A nanobody against a RelE/ParE family toxin

The nanobody covers a mostly helical face of a type II toxin-antitoxin system RelE/ParE family toxin from an unclassified Gemmatimonas. This surface mixes nonpolar and acidic side chains and borders a short strand. All structures and outcomes here are computed, so each verdict reflects a prediction rather than a measured affinity.

Target: MLPLRWTELAVTNLADIADFISQNSPIYAESVVARIEQQVRHLRSHPHMGKPAPEAGDLDIRELVVDSFRVFYRARHDGIELLAIVHGRQQLPNLE

Starting nanobody: QVQLVESGGGLVQAGGSLRLSCAASGFDFSVPNMYWYRQAPGKEREWVAAIYSSGGSPRYADSVKGRFTISRDNAKNTVYLQMNSLKPEDTAVYYCNVLGLSSSNFIRLYWGQGTQVTVSA

Modelled complex:
Amino acid sequence: MLPLRWTELAVTNLADIADFISQNSPIYAESVVARIEQQVRHLRSHPHMGKPAPEAGDLDIRELVVDSFRVFYRARHDGIELLAIVHGRQQLPNLE
Amino acid sequence: QVQLVESGGGLVQAGGSLRLSCAASGFDFSVPNMYWYRQAPGKEREWVAAIYSSGGSPRYADSVKGRFTISRDNAKNTVYLQMNSLKPEDTAVYYCNVLGLSSSNFIRLYWGQGTQVTVSA
Repeated sequence: MLPLRWTELAVTNLADIADFISQNSPIYAESVVARIEQQVRHLRSHPHMGKPAPEAGDLDIRELVVDSFRVFYRARHDGIELLAIVHGRQQLPNLE
Repeated sequence: QVQLVESGGGLVQAGGSLRLSCAASGFDFSVPNMYWYRQAPGKEREWVAAIYSSGGSPRYADSVKGRFTISRDNAKNTVYLQMNSLKPEDTAVYYCNVLGLSSSNFIRLYWGQGTQVTVSA
């Protein structure tokens, strides 16, 4: 299994997503966070389960879709780095 | 491991004050957002207040505005709730809540065990 690292940006993105959802449904916010965490953990054994993220311009950047959320990550031979999490219609943030 | 430890609850007469605290430990980054919720007997858990790491004003439920103040100490990774002018209707178990990345590399919404606040008439 590859090591997995959360960037602070990705943690903050998820926290803000959870904040927004919790305004209407705290129970749903918990389930979304849990599902994203569970899917992200699979990347350690299946680093290419997401699709290439063509808008990122970096060959190692991939996108895993969980519900309506897009999880951007970098997959390399030595590890997985979670870069950002956005809602499906949001623009990809600057990953540089 | 992750710990959220609330303290400061107790029995107080109406009109009194209590200060709750919640110390968070076992996280890799400062937690971005911190919350207080409460649950009265026979009622659903309800949001009370929120404080954010990124600027912006704290937020409060209408029922507590002007009486409660949320604050945080990022160096101690601790959130506080100053509760003034307490009413019997404020009687509840108070919970702190955060989203954070544990040192074991789990990201979740974490809840404390709760602290009882009882306001007598």

Numbering is sequential along each chain and follows no antibody scheme. Edits are always in the binder.

1. Asn33Gly + Tyr35Lys + Leu99Phe + Asn105His. Originally, Asn33, Tyr35 and Asn105 hydrogen-bond to target Asp16, Asp19 and the Leu4 backbone, respectively, while Leu99 meets target Leu14, Ala15 and Val33. Under these edits, the predicted interface becomes far weaker than the starting one. The mutant has no reliable placement, so its contacts cannot be read.

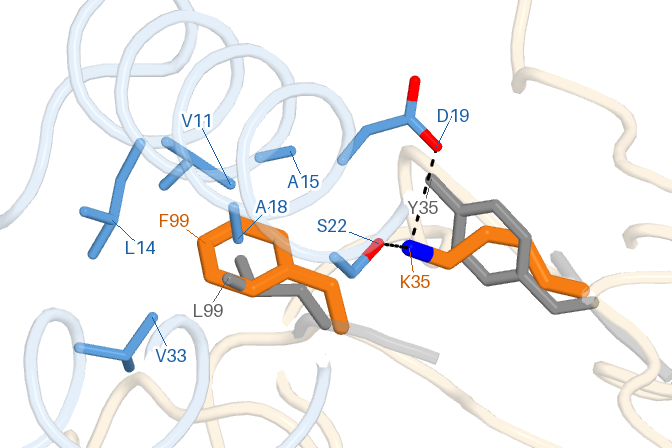
Leu99Phe and Tyr35Lys near target Leu14, Ala15 and Asp19, with old side chains gray, new ones orange and target residues blue. The close-ups each come from a single predicted structure, whose polar contacts are dashed; some don't hold up in repeat predictions, and the text doesn't count them.

2. Pro32Gly + Tyr35Lys + Asn105Arg. Pro32 in CDR1 rests on target Ala15, and the other two residues supply the hydrogen bonds just described. Once these edits are introduced, the nanobody is expected to bind far more weakly. Its position is uncertain; glycine may loosen a loop that proline stiffens.

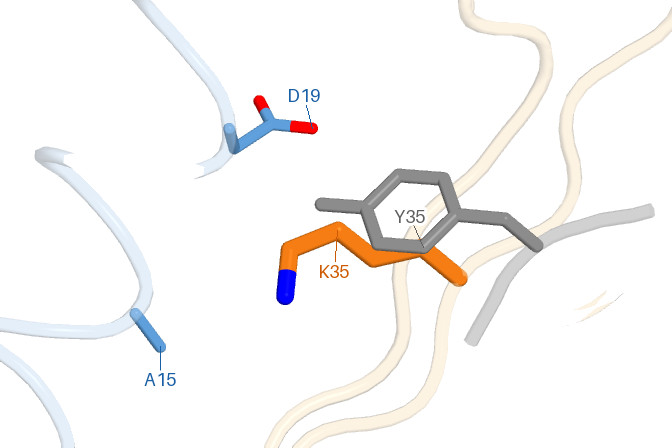
Tyr35Lys beside target Ala15 and Asp19.

3. Phe29Ile + Asn105Asp + Phe106Tyr. Phe29 covers target Thr7, Glu8 and Val11; in CDR3, Asn105 holds the target strand and Phe106 lies against target Glu37 and Arg41. Predicted binding deteriorates sharply, and no dependable complex emerges to show which edit matters.

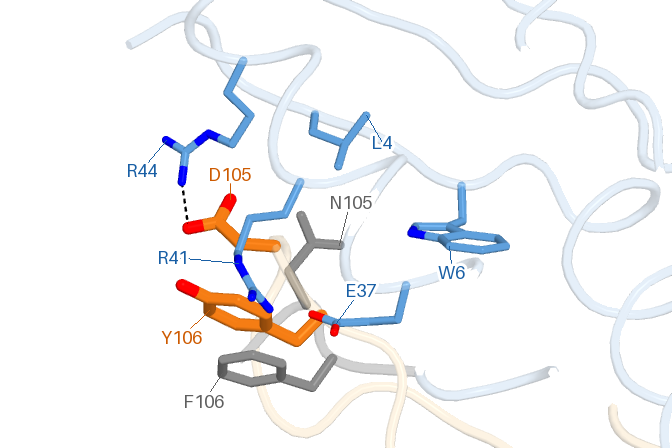
Asn105Asp and Phe106Tyr near target Leu4, Glu37 and Arg41.

4. Asn33Leu + Tyr35Phe + Tyr52Trp. Asn33 hydrogen-bonds to target Asp16, and both tyrosines to target Asp19. If these edits are introduced, modelled binding weakens greatly. Leu33 touches target Ala15 and Asp19, Phe35 touches Ala18 and Asp19, and Trp52 touches Ala15 and Asp16. The hydrogen bonds are gone, probably leaving the carboxylates covered without polar partners.

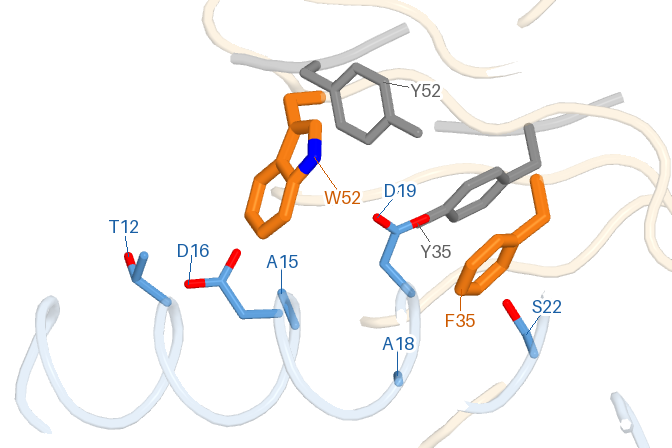
Tyr52Trp and Tyr35Phe around target Ala15, Asp16 and Asp19.

5. Phe29Ile + Leu99Ile + Asn105Asp + Ile107Val. Alongside the Phe29, Leu99 and Asn105 contacts, this mutant alters Ile107, which nestles among target Trp6, Val11, Leu14 and Glu37. The computed interface becomes much weaker, with no settled arrangement. Smaller side chains at 29 and 107 may leave nonpolar surface uncovered.

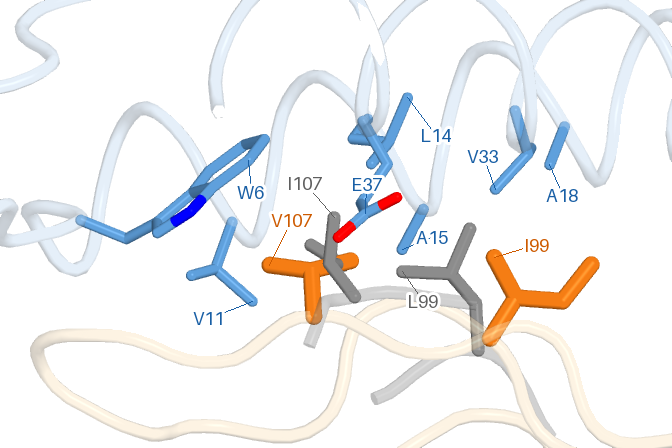
Ile107Val and Leu99Ile near target Trp6, Val11, Leu14 and Ala15.

6. Asn33Ser + Tyr52Asp + Asn105Thr. The original residues hydrogen-bond to target Asp16, Asp19 and the Leu4 backbone, respectively. The mutant is predicted to be a far weaker binder. It cannot be placed reliably, but an aspartate in CDR2 would plausibly repel the target's aspartates.

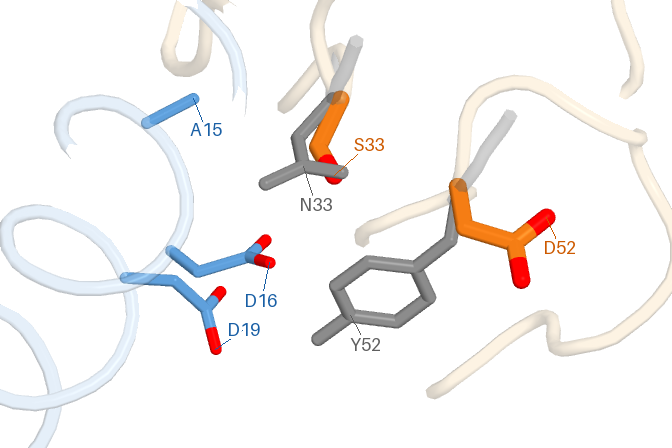
Asn33Ser and Tyr52Asp near target Asp16 and Asp19, with the mutant overlaid on the earlier design's pose.

7. Leu99Ile + Phe106Arg + Leu109Met. In CDR3, Leu99 touches target Leu14, Ala15 and Val33, Phe106 touches Glu37 and Arg41, and Leu109 touches Ala29, Glu30 and Val33. Predicted binding improves, making this the best design so far, and all three edits carry forward. Ile99 now meets target Ala15 and Ala18, while Met109 retains Ala29 and Glu30. Arg106 forms a salt bridge with target Glu37, which may outweigh repulsion from nearby Arg41, though no edit is tested alone.

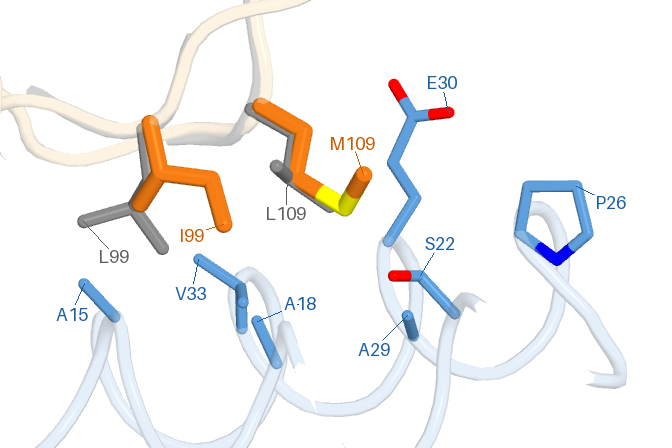
Leu109Met and Leu99Ile near target Ala15, Ala18, Ala29 and Glu30.

8. Phe29Arg + Leu101Ile + Arg108Tyr. Phe29 and Leu101 share target Val11, Leu101 also meets target Trp6, and Arg108 only grazes target Val33. With these edits, binding is expected to weaken greatly. The pose is unresolved; a charged residue and a differently branched one may suit the Val11 patch poorly.

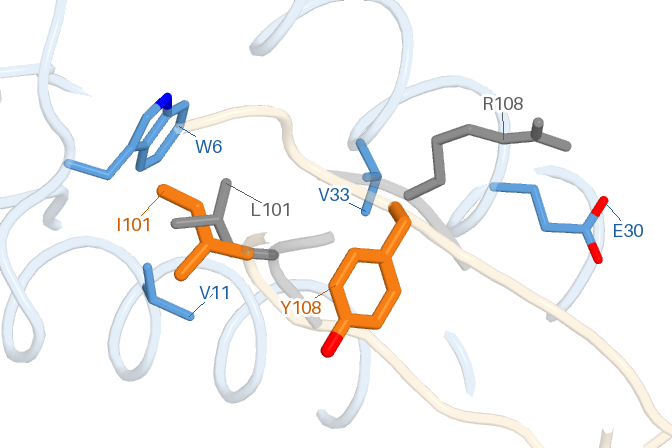
Leu101Ile and Arg108Tyr near target Trp6, Val11 and Val33.

9. Pro32Asn + Tyr35Phe + Tyr52Met + Ile107Leu. Pro32 touches target Ala15, the tyrosines bond to target Asp19, and Ile107 sits by target Trp6 and Leu14. Under these edits, the modelled interface becomes far weaker. No trustworthy pose results, but neither phenylalanine nor methionine can replace a hydroxyl's bond to Asp19.

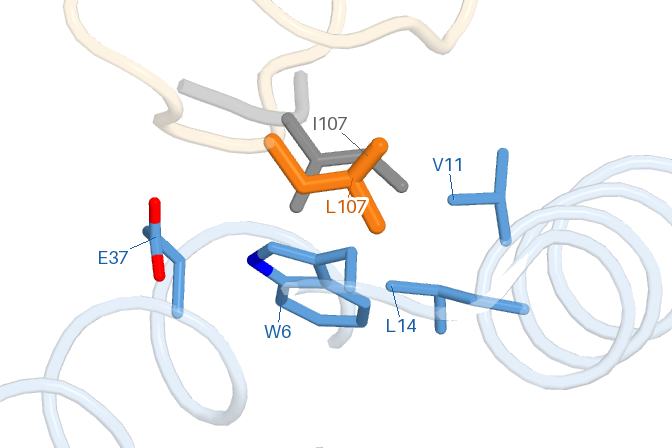
Ile107Leu among target Trp6, Val11, Leu14 and Glu37.

10. Phe29Leu + Asn105Asp + Arg106Ser. Phe29 spans target Thr7, Glu8 and Val11, Asn105 bonds to the target's Leu4 backbone and Arg41, and Arg106 pairs with target Glu37. Once edited, the nanobody is predicted to bind much less tightly. Leu29 loses Thr7, Asp105 and Ser106 only brush the target, and binder Tyr35 trades its Asp19 bond for the target's Ala15 backbone. Losing polar anchors is the likely cost.

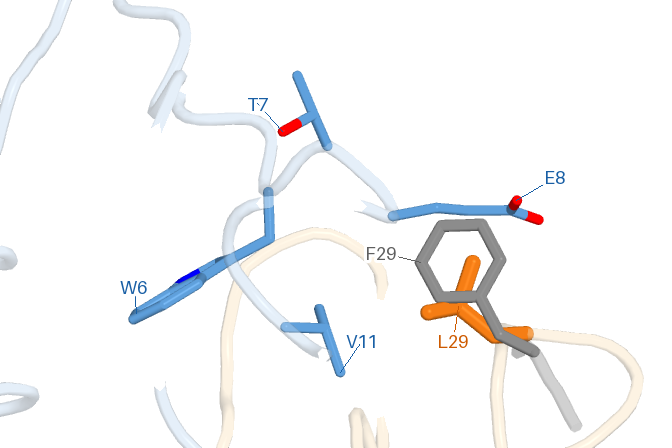
Phe29Leu beside target Thr7, Glu8 and Val11.

11. Tyr35Phe + Tyr52Arg + Arg59Asp + Arg106Lys. The tyrosines bond to target Asp19, Arg59 to target Gln23, and Arg106 to target Glu37. Predicted binding deteriorates relative to the best design so far. Arg52 gains a salt bridge with Asp19, but Phe35 cannot hydrogen-bond, Asp59 scarcely reaches Gln23, and Lys106 misses Glu37. The losses apparently outweigh the gain.

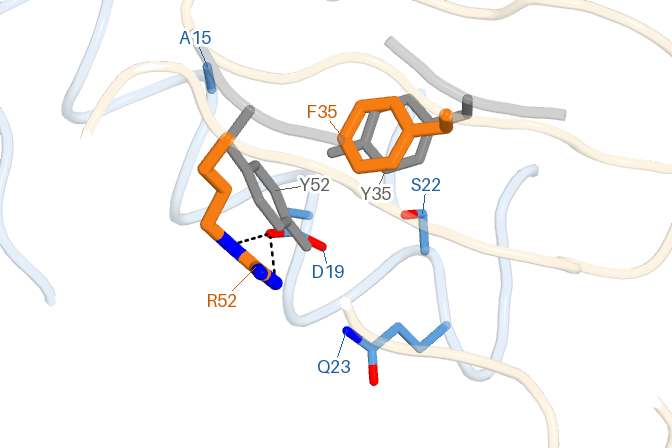
Tyr35Phe and Tyr52Arg near target Asp19, Ser22 and Gln23.

12. Ile99Phe + Asn105Trp + Ile107Asn + Arg108Ile. Ile99 covers target Ala15 and Ala18, Asn105 holds the target strand, Ile107 adjoins target Leu14, and Arg108 skims target Val33. If these edits are made, computed binding falls steeply. Placement is uncertain; a polar asparagine probably suits the nonpolar surroundings of 107 poorly.

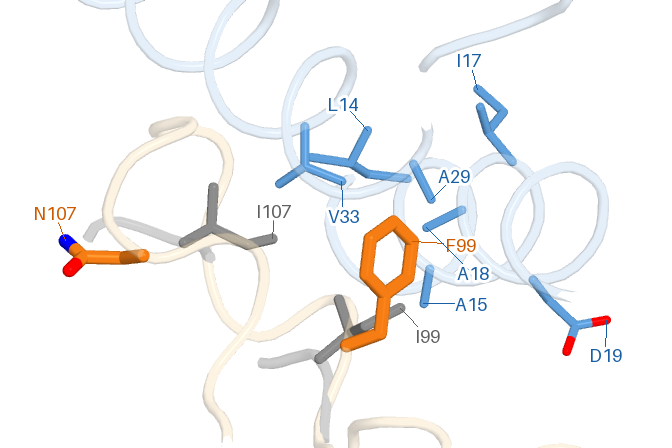
Ile99Phe and Ile107Asn near target Leu14, Ala15 and Ala18, superimposed on the earlier design's pose.

13. Phe29Ile + Ile99Leu + Asn105Gly + Ile107Val. Phe29 and Ile107 flank target Val11, Ile99 covers the target alanines, and Asn105 bonds to target Leu4. The predicted interface becomes far weaker, without a clear binding mode. Three edits trim side chains, which may leave gaps.

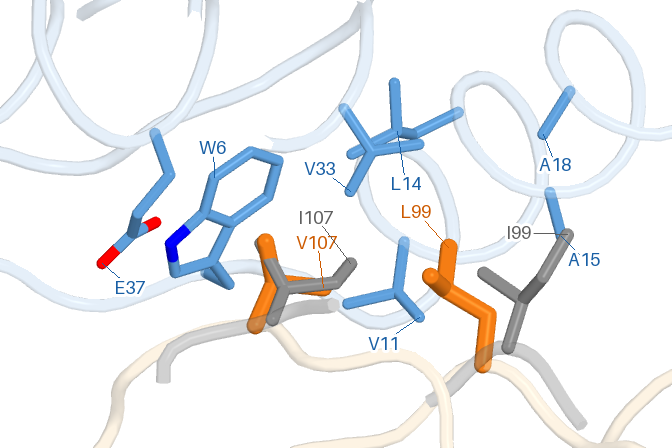
Ile107Val and Ile99Leu near target Val11, Leu14, Ala15 and Ala18.

14. Phe29Tyr + Leu101Phe + Arg106His. Phe29 and Leu101 meet at target Val11, while Arg106 pairs with target Glu37. The mutant is expected to be a much weaker binder and has no convincing pose. Phe101 might crowd target Trp6, and the largely neutral histidine is a poor substitute in a salt bridge.

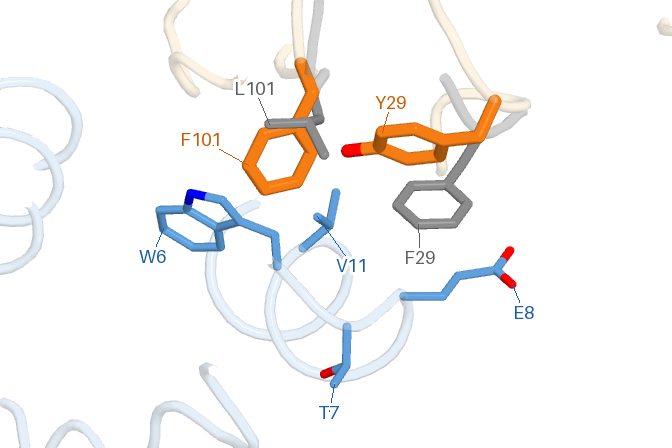
Phe29Tyr and Leu101Phe near target Trp6, Glu8 and Val11, laid over the earlier design's pose.

15. Leu101Lys + Asn105Leu + Arg106His. These CDR3 residues engage target Trp6 and Val11, the Leu4 backbone, and Glu37, respectively. Modelled binding deteriorates severely. No firm geometry emerges, though placing charge on a nonpolar patch while removing polar partners is plausibly costly.

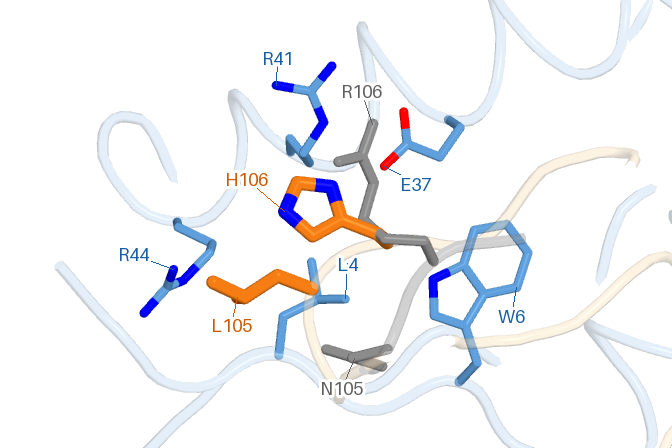
Asn105Leu and Arg106His near target Leu4, Glu37 and Arg41.

16. Phe29His + Asn33Arg + Ile99Ser + Ile107Val. Asn33 at this stage bonds to the target's Ala15 backbone, while the others cover target Val11, Leu14, Ala15 and Ala18. With these edits, binding is predicted to weaken greatly. The complex is poorly defined, perhaps because so much nonpolar bulk is removed.

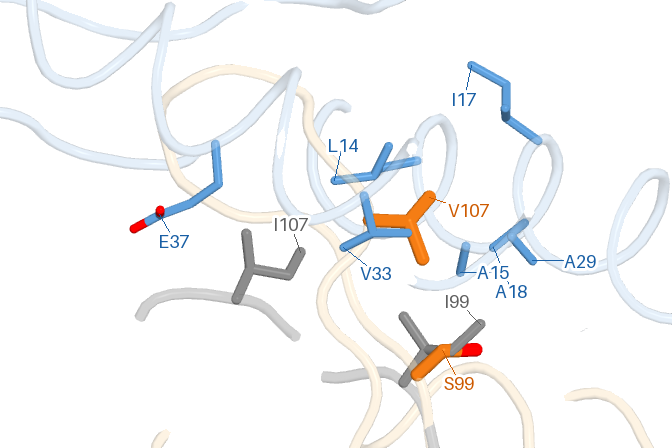
Ile107Val and Ile99Ser near target Leu14, Ala15 and Ala18, with the mutant set onto the earlier design's pose.

17. Phe29Tyr + Asn33Val + Tyr35His + Tyr52Arg. Phe29 lies over target Thr7, Glu8 and Val11, Asn33 bonds to the target's Ala15 backbone, and both tyrosines bond to target Asp19. Under these edits, the predicted interface becomes stronger, and all four carry forward into the new best design so far. Tyr29 adds hydrogen bonds to the target backbone at Trp6 and Glu8. Val33 rests on target Ala15 and Asp19, and His35 preserves the Asp19 bond. Arg52 forms salt bridges with target Asp16 and Asp19, and the unedited Arg59 now pairs with Asp19. Charge complementarity probably helps, but Arg52 and Tyr29 also occur in mutants 11 and 14, respectively, so neither guarantees a gain.

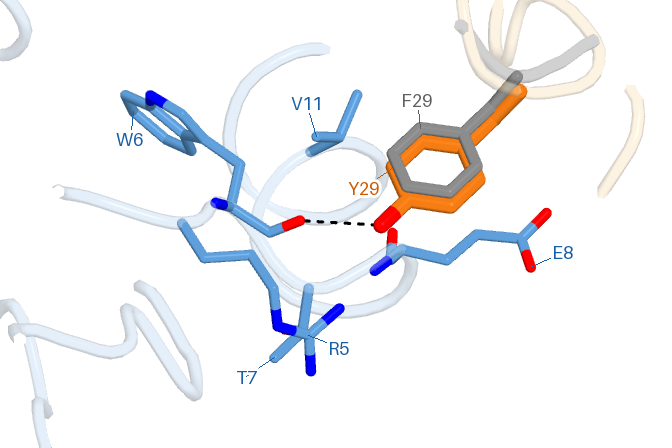
Phe29Tyr beside target Trp6, Thr7, Glu8 and Val11.

18. Arg59Pro + Ile99Leu + Leu101Ile + Asn105His. Arg59 pairs with target Asp19, Ile99 touches target Ala15, Ala18 and Asp19, Leu101 touches Trp6 and Val11, and Asn105 holds the Leu4 backbone. Once these edits are introduced, the nanobody becomes a far weaker binder in the model. Pro59 forfeits the salt bridge, Leu99 shifts toward target Leu14 and Val33, Ile101 loses Val11, and His105 makes no lasting contact. Binder Tyr37 also loses its bond to the target's Ser22 backbone, suggesting a widely loosened interface.

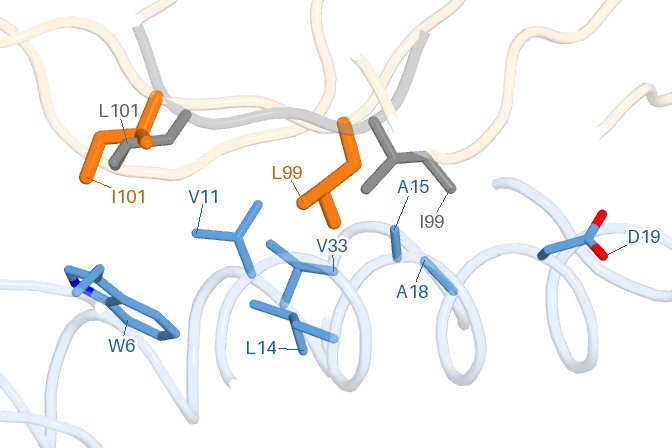
Ile99Leu and Leu101Ile near target Trp6, Val11, Leu14 and Ala15.

19. Tyr29Phe + Arg52Lys + Arg106Tyr. Tyr29 bonds to the target backbone, Arg52 bridges target Asp16 and Asp19, and Arg106 pairs with target Glu37. Predicted binding deteriorates. Phe29 keeps its packing without the hydrogen bonds, Lys52 reaches only Asp16, and Tyr106 leans on target Glu37 and Arg41 without a salt bridge. These polar interactions appear to matter collectively.

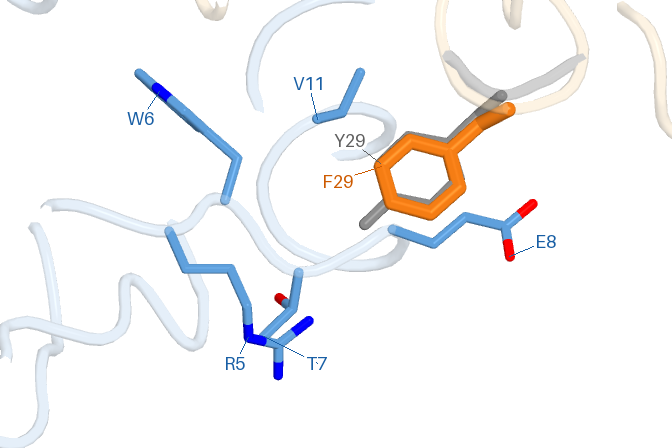
Tyr29Phe beside target Trp6, Thr7, Glu8 and Val11.

The best design overall is mutant 17, which carries Phe29Tyr + Asn33Val + Tyr35His + Tyr52Arg + Leu99Ile + Phe106Arg + Leu109Met. It is predicted to bind far better than the start, with a confidently modelled interface.

Final nanobody: QVQLVESGGGLVQAGGSLRLSCAASGFDYSVPVMHWYRQAPGKEREWVAAIRSSGGSPRYADSVKGRFTISRDNAKNTVYLQMNSLKPEDTAVYYCNVIGLSSSNRIRMYWGQGTQVTVSA

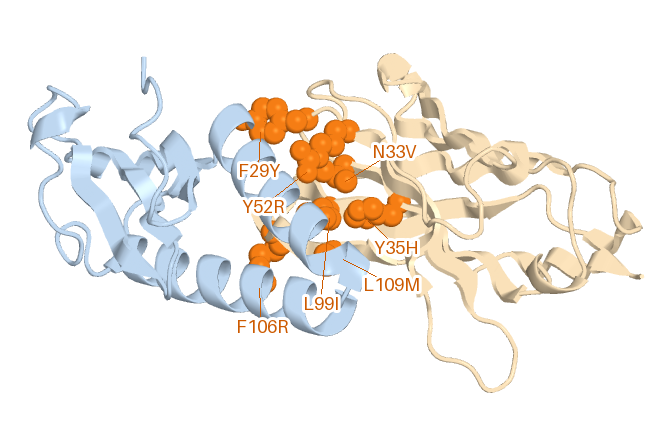
The final complex, with the target pale blue, the binder pale orange and side chains that differ from the start as orange spheres.

The predictions favor a nonpolar center bordered by polar anchors. Target Trp6, Val11, Leu14, Ala15 and Ala18 suit the binder's aliphatic Ile99, Leu101 and Ile107, assisted by Pro32 and Val33. Target Asp16 and Asp19 favor arginines at binder positions 52 and 59 and a hydrogen-bonding ring at 35, while target Glu37 favors arginine at 106. The exposed target backbone takes hydrogen bonds from Tyr29 and Asn105. Binder Met109 and the framework residues Tyr37, Trp47 and Trp111 complete the interface around target Ser22, Gln23, Pro26, Ala29 and Glu30.

The predictions disfavor acidic side chains near the target's aspartates, stripping Asp19 of polar partners, and shrinking or charging the nonpolar center. Every mutant that alters binder Pro32, Leu101, Asn105 or Ile107 fares far worse in the model, although always alongside other edits, so these residues are best kept until tested singly.